User: The target is a putative TetR family transcriptional regulator from Deinococcus.

Target sequence: MPDKAETVNQILALAQNLVQERGFNAVSYGDISRQLGIRNASIHYYFPSKNDLGTALARHYRQRLEMQLNHISQNVASPAEQLEQYLQAYQTVVHEDGRICLCTVLAGEYNTLPVSMQQEVGAFFDLNESWLTQVMALGQSTGELHLNGTPQQAAEALLAALEGAMLLARSHSDLRRFHDIARRSVDALRAA

Starting nanobody sequence: QVQLVESGGGMVQPGGSLRLSCAASGFIFSIYAMHWVRRAPGKGPEWVSTIFPLFGARSYADSVEGRFTISRDNAKNTLYLQMNSLKPEDTALYYCAKSKSPDGPGENLYWGQGTQVTVSS

In silico complex, binder last:
């Protein structure tokens, strides 16, 4: 049955698409209400302020990534294959219309975000770094990955490369730029 | 109202390939886990593959791992299954299915009508 949780998820999904396209500051409740066919007052019922919506959006995005990273950890034994599925996750969020990872967009607006959103953006990157550090450490111990530096340093470097690749792909309207940079970055870690 | 319309089935020889499509409507496609399930003649439903929303984590039944690839295009509200190296055992009615909850497991699915895949010489 549709309920409060379903409506919240629908609002967050539409808000995510708009923020990925325009940035957080350029999205209004009117934009969302038109697409859902509901009144602004209905959105305010679930999210009393735009700051509440933005914080919930960033938190929801991080929580969904966390669930899928946990799925990879639990169901994929090979750290090299875990890394391949991580790469596929980023390939999924990069779109030919220029949309990229939500938290990459939000990081670009960081100084104008409310503190609660800043904290969720930070937590999102911490989640990625922590998970990748564990993959790098396991890969080093099994001999499947060959790191330049510590597991944490390798994780930070890969994450930075993927984030930068998304920005370059968006700026040049060229998805292949992301895919090529990401592939080279992961292949370098797998080379014997 | 949720609608899932499968297409792309047909007859193919062993070793051949097919690409199934599923047109989705009536819900926000991009936020739901999507699944392929098949029903061979005289058999119950068999889970084939799942793709999760947002970040696209994927999983496959052992019987199709390495031969089938699930994908989605959120802009077109379309789910795909690329089937390579087809075997007679892959003969089945293939269904597109949607999780009831956004991050949900393969339980409580909404189903399409299916598209027939027949692998025979």
């Amino acid at each position: 049955m549709p309920d409060k949780a379903e409506t919240v998820n629908q609002i967050l999904a539409l808000a995510q698409n708009l923020v990925q396209e325009r940035g957080f500051n350029a999205v209004s409740y009117g934009d969302i209400s038109r697409q859902l066919g509901i009144r602004n007052a209905s959105i305010h019922y679930y999210f009393p302020s735009k700051n509440d919506l933005g914080t919930a959006l960033a938190r929801h995005y991080r929580q969904r990534l966390e669930m899928q990273l946990n799925h990879i950890s639990q169901n994929v034994a090979s750290p090299a294959e875990q890394l391949e599925q991580y790469l596929q996750a980023y390939q999924t969020v990069v779109h030919e219309d220029g949309r990229i990872c939500l938290c990459t967009v939000l990081a670009g607006e960081y100084n104008t975000l409310p503190v609660s959103m800043q904290q969720e953006v930070g937590a999102f990157f911490d989640l990625n770094e922590s998970w990748l550090t564990q993959v790098m450490a396991l890969g080093q111990s099994t001999g499947e990955l060959h790191l330049n530096g510590t597991p944490q340093q390798a994780a930070e470097a890969l994450l930075a490369a993927l984030e930068g690749a998304m920005l370059l792909a968006r700026s040049h309207s060229d998805l292949r730029r992301f895919h090529d940079i990401a592939r080279r970055s992961v292949d370098a870690l797998r080379a014997a | 109202q949720v609608q899932l319309v499968e297409s792309g089935g047909g007859m193919v020889q062993p070793g051949g390939s097919l690409r199934l499509s599923c047109a989705a409507s009536g819900f926000i496609f991009s936020i739901y886990a999507m699944h392929w399930v098949r029903r061979a003649p005289g058999k119950g439903p068999e889970w084939v593959s799942t793709i999760f929303p947002l970040f696209g984590a994927r999983s496959y039944a052992d019987s199709v791992e390495g031969r089938f690839t699930i994908s989605r295009d959120n802009a077109k509200n379309t789910l795909y299954l690329q089937m390579n190296s087809l075997k007679p055992e892959d003969t089945a009615l293939y269904y597109c299915a949607k999780s009831k909850s956004p991050d949900g497991p393969g339980e409580n699915l909404y189903w399409g009508q299916g598209t027939q895949v027949t692998v025979s010489s």

Every effect on binding here is a prediction from computed structures, and neither is measured.

Should binder tyrosine 32 to asparagine be considered a gain-of-binding mutation?

Reply: No, it is predicted to lose binding. Tyr32, in the binder's CDR1 loop, hydrogen bonds to target Glu6, whereas the mutant cannot be placed confidently on the target. Asparagine can form hydrogen bonds too, but may lack the reach and bulk needed here.

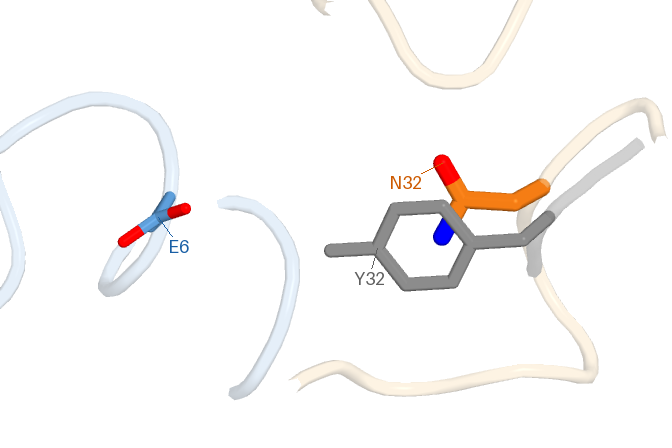
Binder tyrosine 32 to asparagine, with the old side chain gray, the new one orange and target Glu6 blue. Each close-up shows one of several predicted models, with close polar atoms joined by dashes; only those that persist from model to model count as bonds in the text.

User: Can the alanine 57 to glycine mutant out-bind the best design so far?

Reply: No, it is predicted to fall short. Binder Ala57, in CDR2, rests against target Gln68, and with glycine no reliable binding arrangement emerges. Removing the methyl group probably costs packing and loosens the loop. The starting design stays.

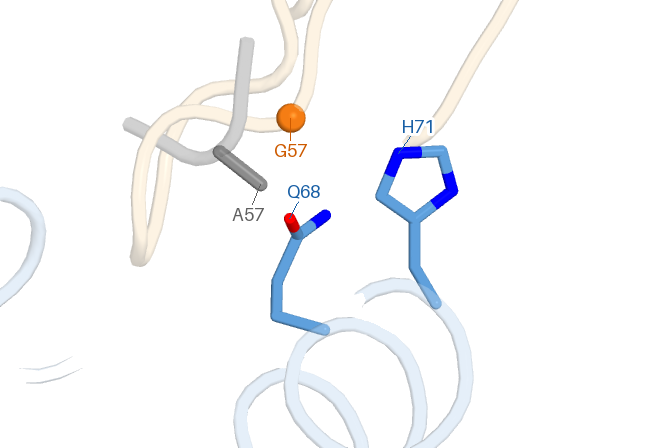
Binder alanine 57 to glycine, beside target Gln68 and His71.

User: Is isoleucine 31 to phenylalanine bad news for binding?

Reply: No, the prediction is good news, and this becomes the best design so far. Binder Ile31, in CDR1, touches target Ala13 and makes a backbone hydrogen bond to Arg64. Phe31 keeps both and also packs against target Asn9, Leu12, His60 and Arg64, suggesting that the ring fills space between these helical stretches. Binder Ile28 and Pro53 gain contacts with target Ala13 and Arg64 respectively, although binder Tyr32 loses its bond to target Glu6.

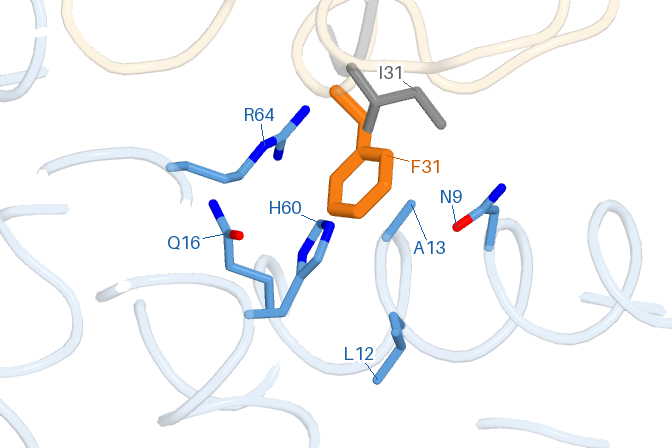
Binder isoleucine 31 to phenylalanine, among target Asn9, Leu12, Ala13, His60 and Arg64.

User: Does the alanine 57 to valine mutant outperform the best design so far?

Reply: Yes, it is predicted to, and valine is carried forward. Binder Val57 retains alanine's packing and backbone hydrogen bond with target Gln68 and also reaches His71 and Ile72. Its compact, branched side chain seems to add nonpolar contact without crowding the helix.

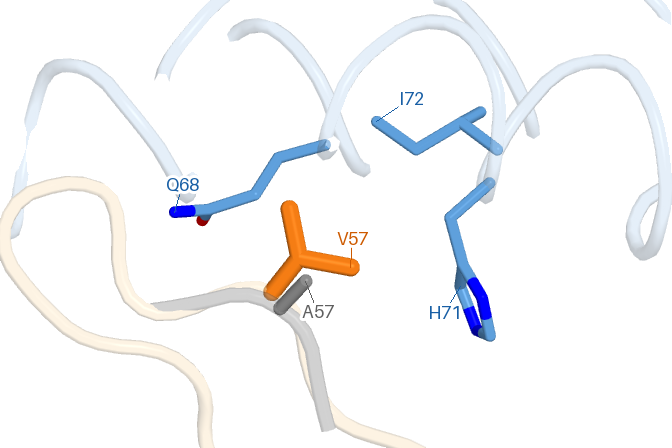
Binder alanine 57 to valine, beside target Gln68, His71 and Ile72.

User: Suppose we mutate phenylalanine 55 to serine. Would this be a poorer binder?

Reply: Yes, a far poorer one by prediction. Binder Phe55, in CDR2, nestles among target Tyr61, Arg64, Leu65, Gln68 and Val93. With serine, the binder's placement becomes uncertain, probably because a small polar group leaves this largely hydrophobic site unfilled.

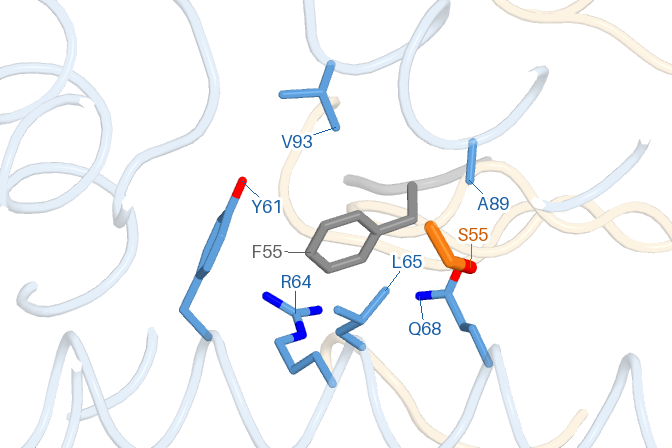
Binder phenylalanine 55 to serine, laid onto the earlier design's pose, with target Tyr61, Leu65 and Val93.

User: How does the valine 57 to tryptophan mutant stack up against the best design so far?

Reply: It is behind in predicted binding. Binder Trp57 touches only target His71, giving up valine's contacts with Gln68 and Ile72. Binder Phe52 and Pro53 also lose their hold on target Gln68, so the large ring may be pushing the loop away.

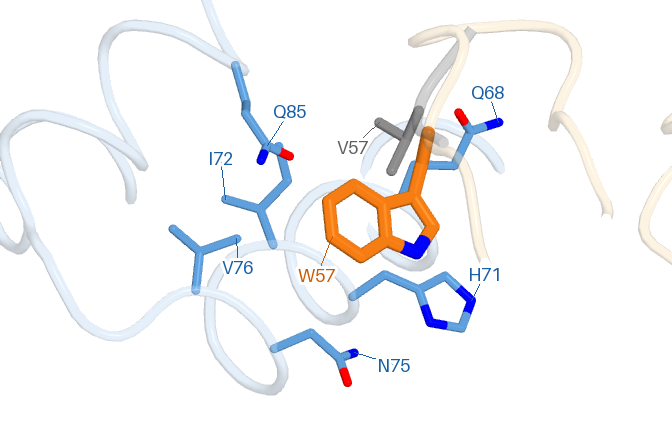
Binder valine 57 to tryptophan, near target Gln68, His71, Ile72 and Asn75.

User: Does isoleucine 28 to threonine count as a gain-of-binding mutation?

Reply: Yes, it gains predicted binding and is kept. In the best design so far, CDR1 residue Ile28 lies against target Ala13 and Leu14. Thr28 instead touches target Asn9 and hydrogen bonds to Glu6 through both backbone and side chain, while binder Tyr32 gains a bond to target Asn9. These polar links may outweigh the packing lost here and at binder Phe31, Leu54 and Val57.

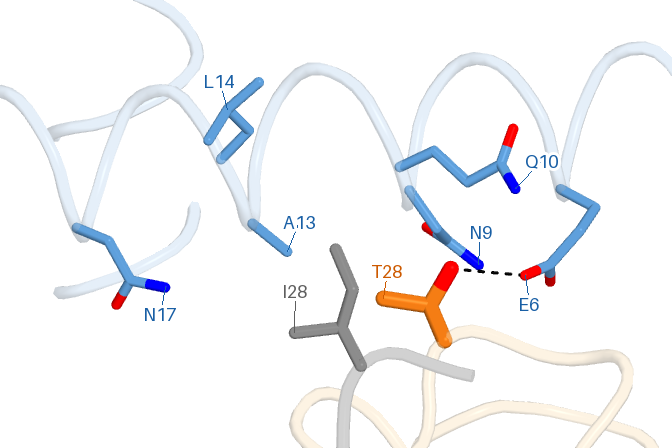
Binder isoleucine 28 to threonine, with target Glu6, Asn9, Ala13 and Leu14.

User: Can the leucine 54 to phenylalanine mutant out-bind the best design so far?

Reply: No, the prediction is a tie, so leucine stays. Either side chain at this CDR2 position leans on target Arg64, and the larger ring finds no additional partner.

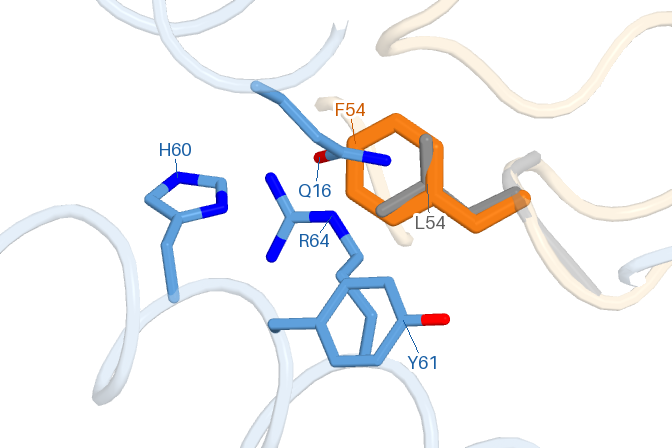
Binder leucine 54 to phenylalanine, near target His60, Tyr61 and Arg64.

User: Does valine 57 to serine spell bad news for binding?

Reply: Yes, the prediction is very bad news. Binder Val57 sits against target Gln68 and Ile72, with a backbone hydrogen bond to the former, while the serine mutant has no dependable fit. A small hydroxyl-bearing side chain is probably a poor substitute for valine's nonpolar surface.

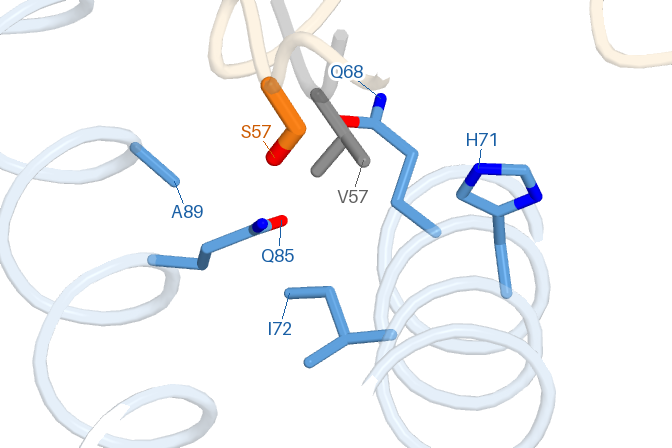
Binder valine 57 to serine, beside target Gln68, His71 and Ile72.

User: Is it correct to say that the phenylalanine 55 to aspartate mutant outperforms the best design so far?

Reply: No, it is predicted to underperform by a wide margin. The ring that contacts target Tyr61, Arg64, Leu65, Gln68 and Val93 is gone, and the complex cannot be modeled with confidence. Even with an arginine nearby, a negative charge apparently cannot replace hydrophobic bulk, in keeping with the serine result at this position.

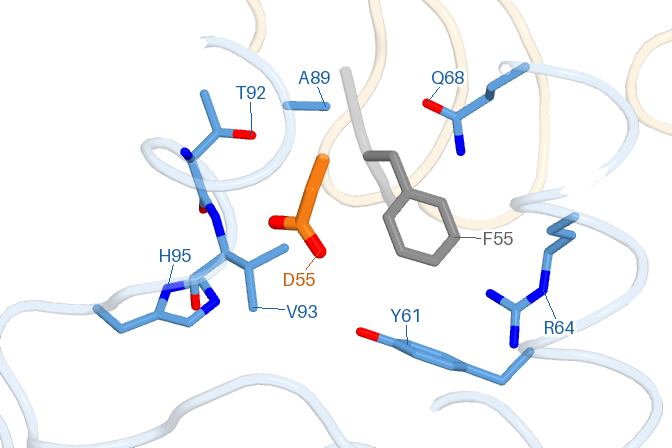
Binder phenylalanine 55 to aspartate, among target Tyr61, Arg64, Gln68 and Val93.

User: Suppose the binder carries lysine 100 to glutamate. Would it bind more poorly?

Reply: No, it is expected to bind about as well as before, and lysine stays. Neither residue at this CDR3 position makes a lasting target contact, which probably explains why reversing the charge matters so little.

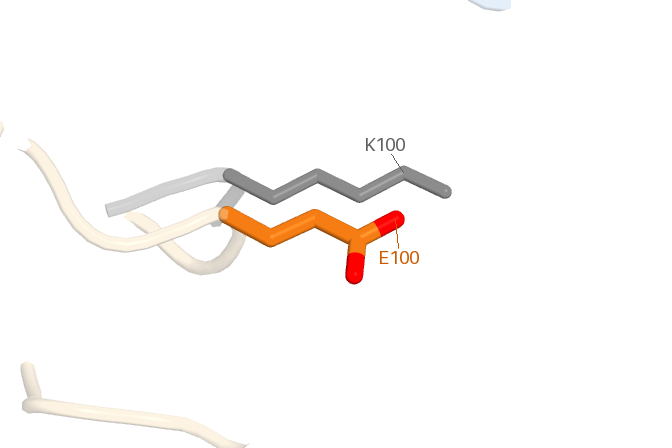
Binder lysine 100 to glutamate, with no target residue close enough to be drawn.

User: How does the aspartate 103 to glutamine mutant compare with the best design so far?

Reply: It is roughly level in predicted binding and is not kept. Binder Asp103, in CDR3, touches target Arg64 and Met67 and forms a salt bridge with the arginine. Gln103 keeps only the methionine contact, while binder Gly56 gains a backbone hydrogen bond to target Gln68. The salt bridge may contribute little, or the new bond may compensate.

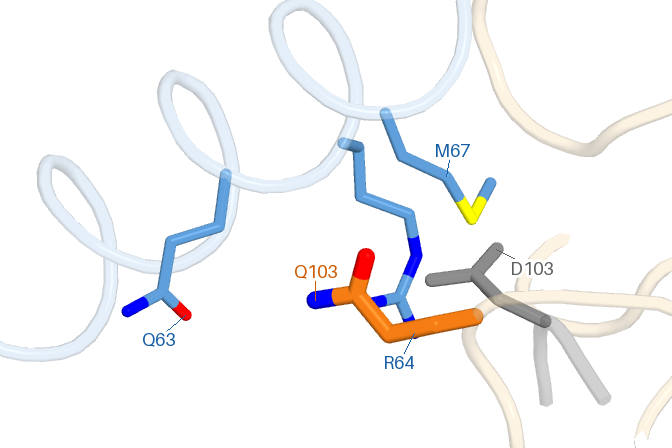
Binder aspartate 103 to glutamine, beside target Gln63, Arg64 and Met67.

User: Should phenylalanine 31 to tyrosine be considered a gain-of-binding mutation?

Reply: No, its predicted effect is neutral, so phenylalanine remains. Both rings contact target Asn9, Leu12 and Ala13. Tyrosine trades target His60 for packing and a backbone hydrogen bond with Arg64. The shared ring seems to matter more than the added hydroxyl.

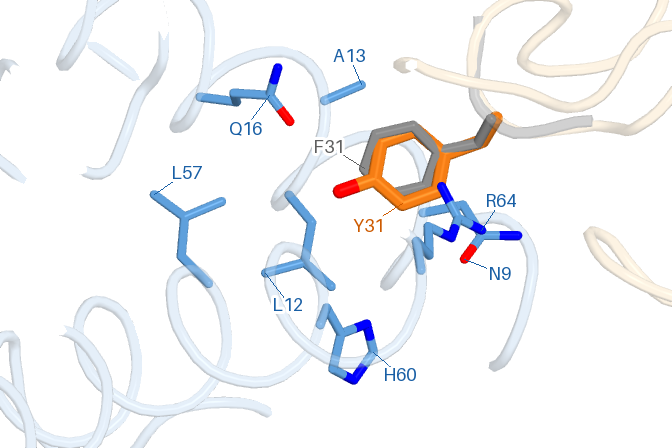
Binder phenylalanine 31 to tyrosine, among target Asn9, Leu12, Ala13, His60 and Arg64.

User: Can the threonine 28 to asparagine mutant bind better than the best design so far?

Reply: No, its modeled binding falls short. Binder Asn28 touches target Ala13 but lacks threonine's bonds to Glu6 and contact with Asn9, and binder Tyr32 loses its bonds to both. Gains elsewhere, including a salt bridge from binder Lys100 to target Asp3, do not make up the difference. Threonine's shape may therefore matter as well as its polarity.

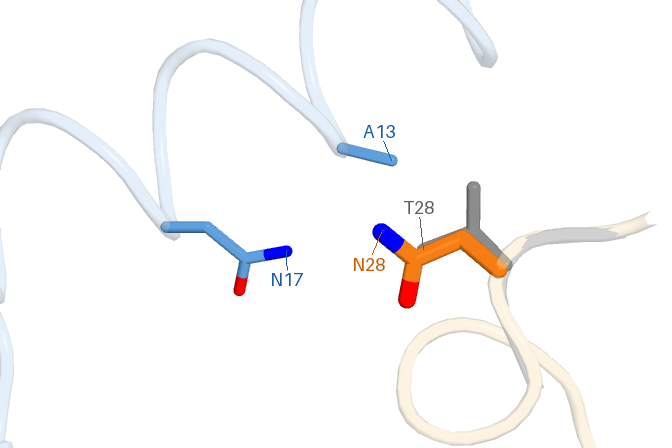
Binder threonine 28 to asparagine, with the old binder laid onto the new pose, near target Ala13 and Asn17.

User: Is leucine 54 to threonine bad news for binding?

Reply: No, it is good news for predicted binding, and threonine is carried forward. Where binder Leu54 simply rests on target Arg64, Thr54 hydrogen bonds to it and packs against Tyr61. Binder Phe31 also regains contact with target Arg64, although binder Thr28 loses its links to target Glu6 and Asn9. Since phenylalanine makes no difference at position 54, a compact hydrogen-bonding partner seems to suit the arginine better than bulk does.

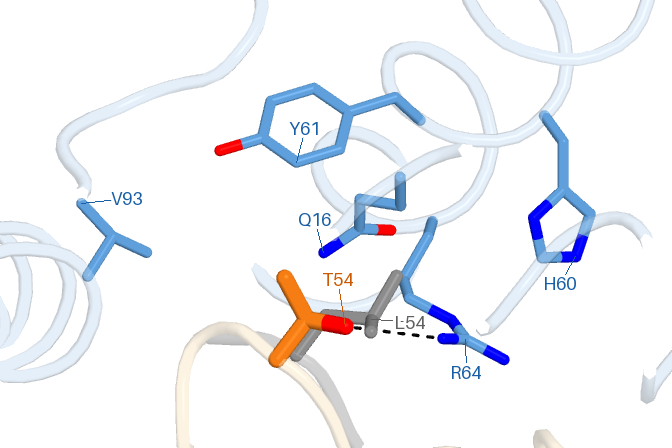
Binder leucine 54 to threonine, near target His60, Tyr61 and Arg64.

User: Does the phenylalanine 31 to isoleucine mutant outperform the best design so far?

Reply: No, it is predicted to underperform. Binder Ile31 keeps the contacts with target Asn9 and Ala13 and the backbone bond to Arg64, but loses the ring's packing against Leu12, His60 and Arg64. Binder Thr54 picks up some packing against that arginine, apparently too little to compensate.

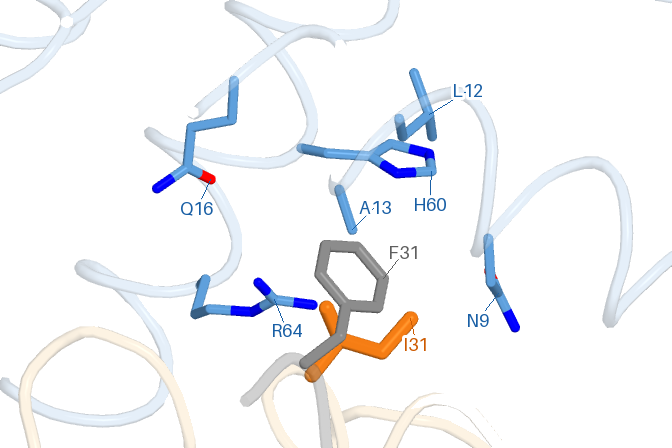
Binder phenylalanine 31 to isoleucine, among target Asn9, Leu12, Ala13, His60 and Arg64.

User: Suppose we change aspartate 103 to leucine. Would that make a poorer binder?

Reply: No, it is predicted to be about as good, and aspartate stays. Binder Leu103 exchanges the salt bridge to target Arg64 and the Met67 contact for packing against His60, Gln63 and Arg64. Binder Thr28 recovers its links to target Glu6 and Asn9, while binder Phe31 loses its backbone bond to target Arg64. These changes may roughly cancel.

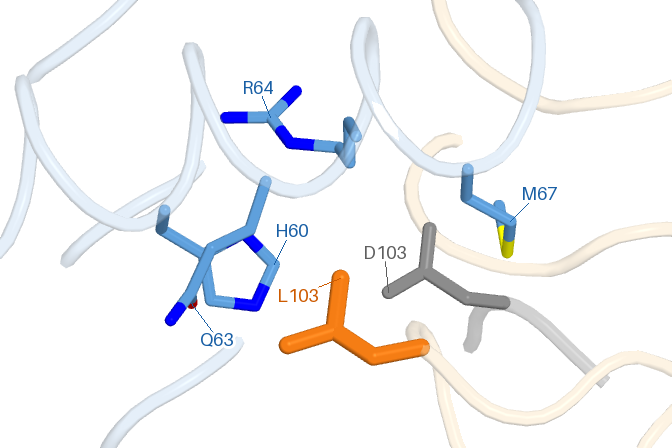
Binder aspartate 103 to leucine, beside target His60, Gln63, Arg64 and Met67.

User: Which design is best overall?

Reply: The one combining isoleucine 28 to threonine, isoleucine 31 to phenylalanine, leucine 54 to threonine and alanine 57 to valine. It is predicted to bind far better than the start, and its interface is modeled with confidence.

Final sequence: QVQLVESGGGMVQPGGSLRLSCAASGFTFSFYAMHWVRRAPGKGPEWVSTIFPTFGVRSYADSVEGRFTISRDNAKNTLYLQMNSLKPEDTALYYCAKSKSPDGPGENLYWGQGTQVTVSS

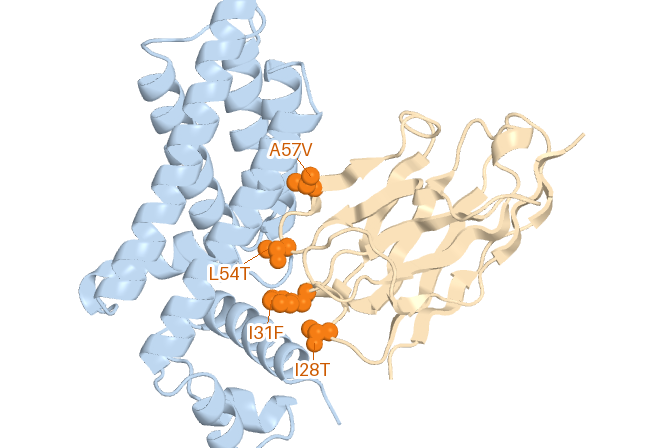
The final complex, with the target pale blue, the binder pale orange and side chains that differ from the start as orange spheres.

User: What does this target want from a binder?

Reply: The predictions favor aromatic rings at binder positions 31 and 55. Phenylalanine or tyrosine at 31 covers target Asn9, Leu12 and Ala13, while phenylalanine at 55 sits among target Tyr61, Leu65 and Val93. Binder position 57 does best with compact, nonpolar valine against target Gln68 and Ile72, and position 54 with threonine bonding to target Arg64. Binder Tyr32 is worth keeping for its reach to target Glu6 and Asn9. Threonine is also favored at binder position 28, though its contacts do not persist in the final design. Binder positions 100 and 103 tolerate the mutations tried.

On the binder, the predictions argue most strongly against serine or aspartate at 55 and serine at 57. They also disfavor glycine or tryptophan at 57, isoleucine at 31, and asparagine at 28 or 32.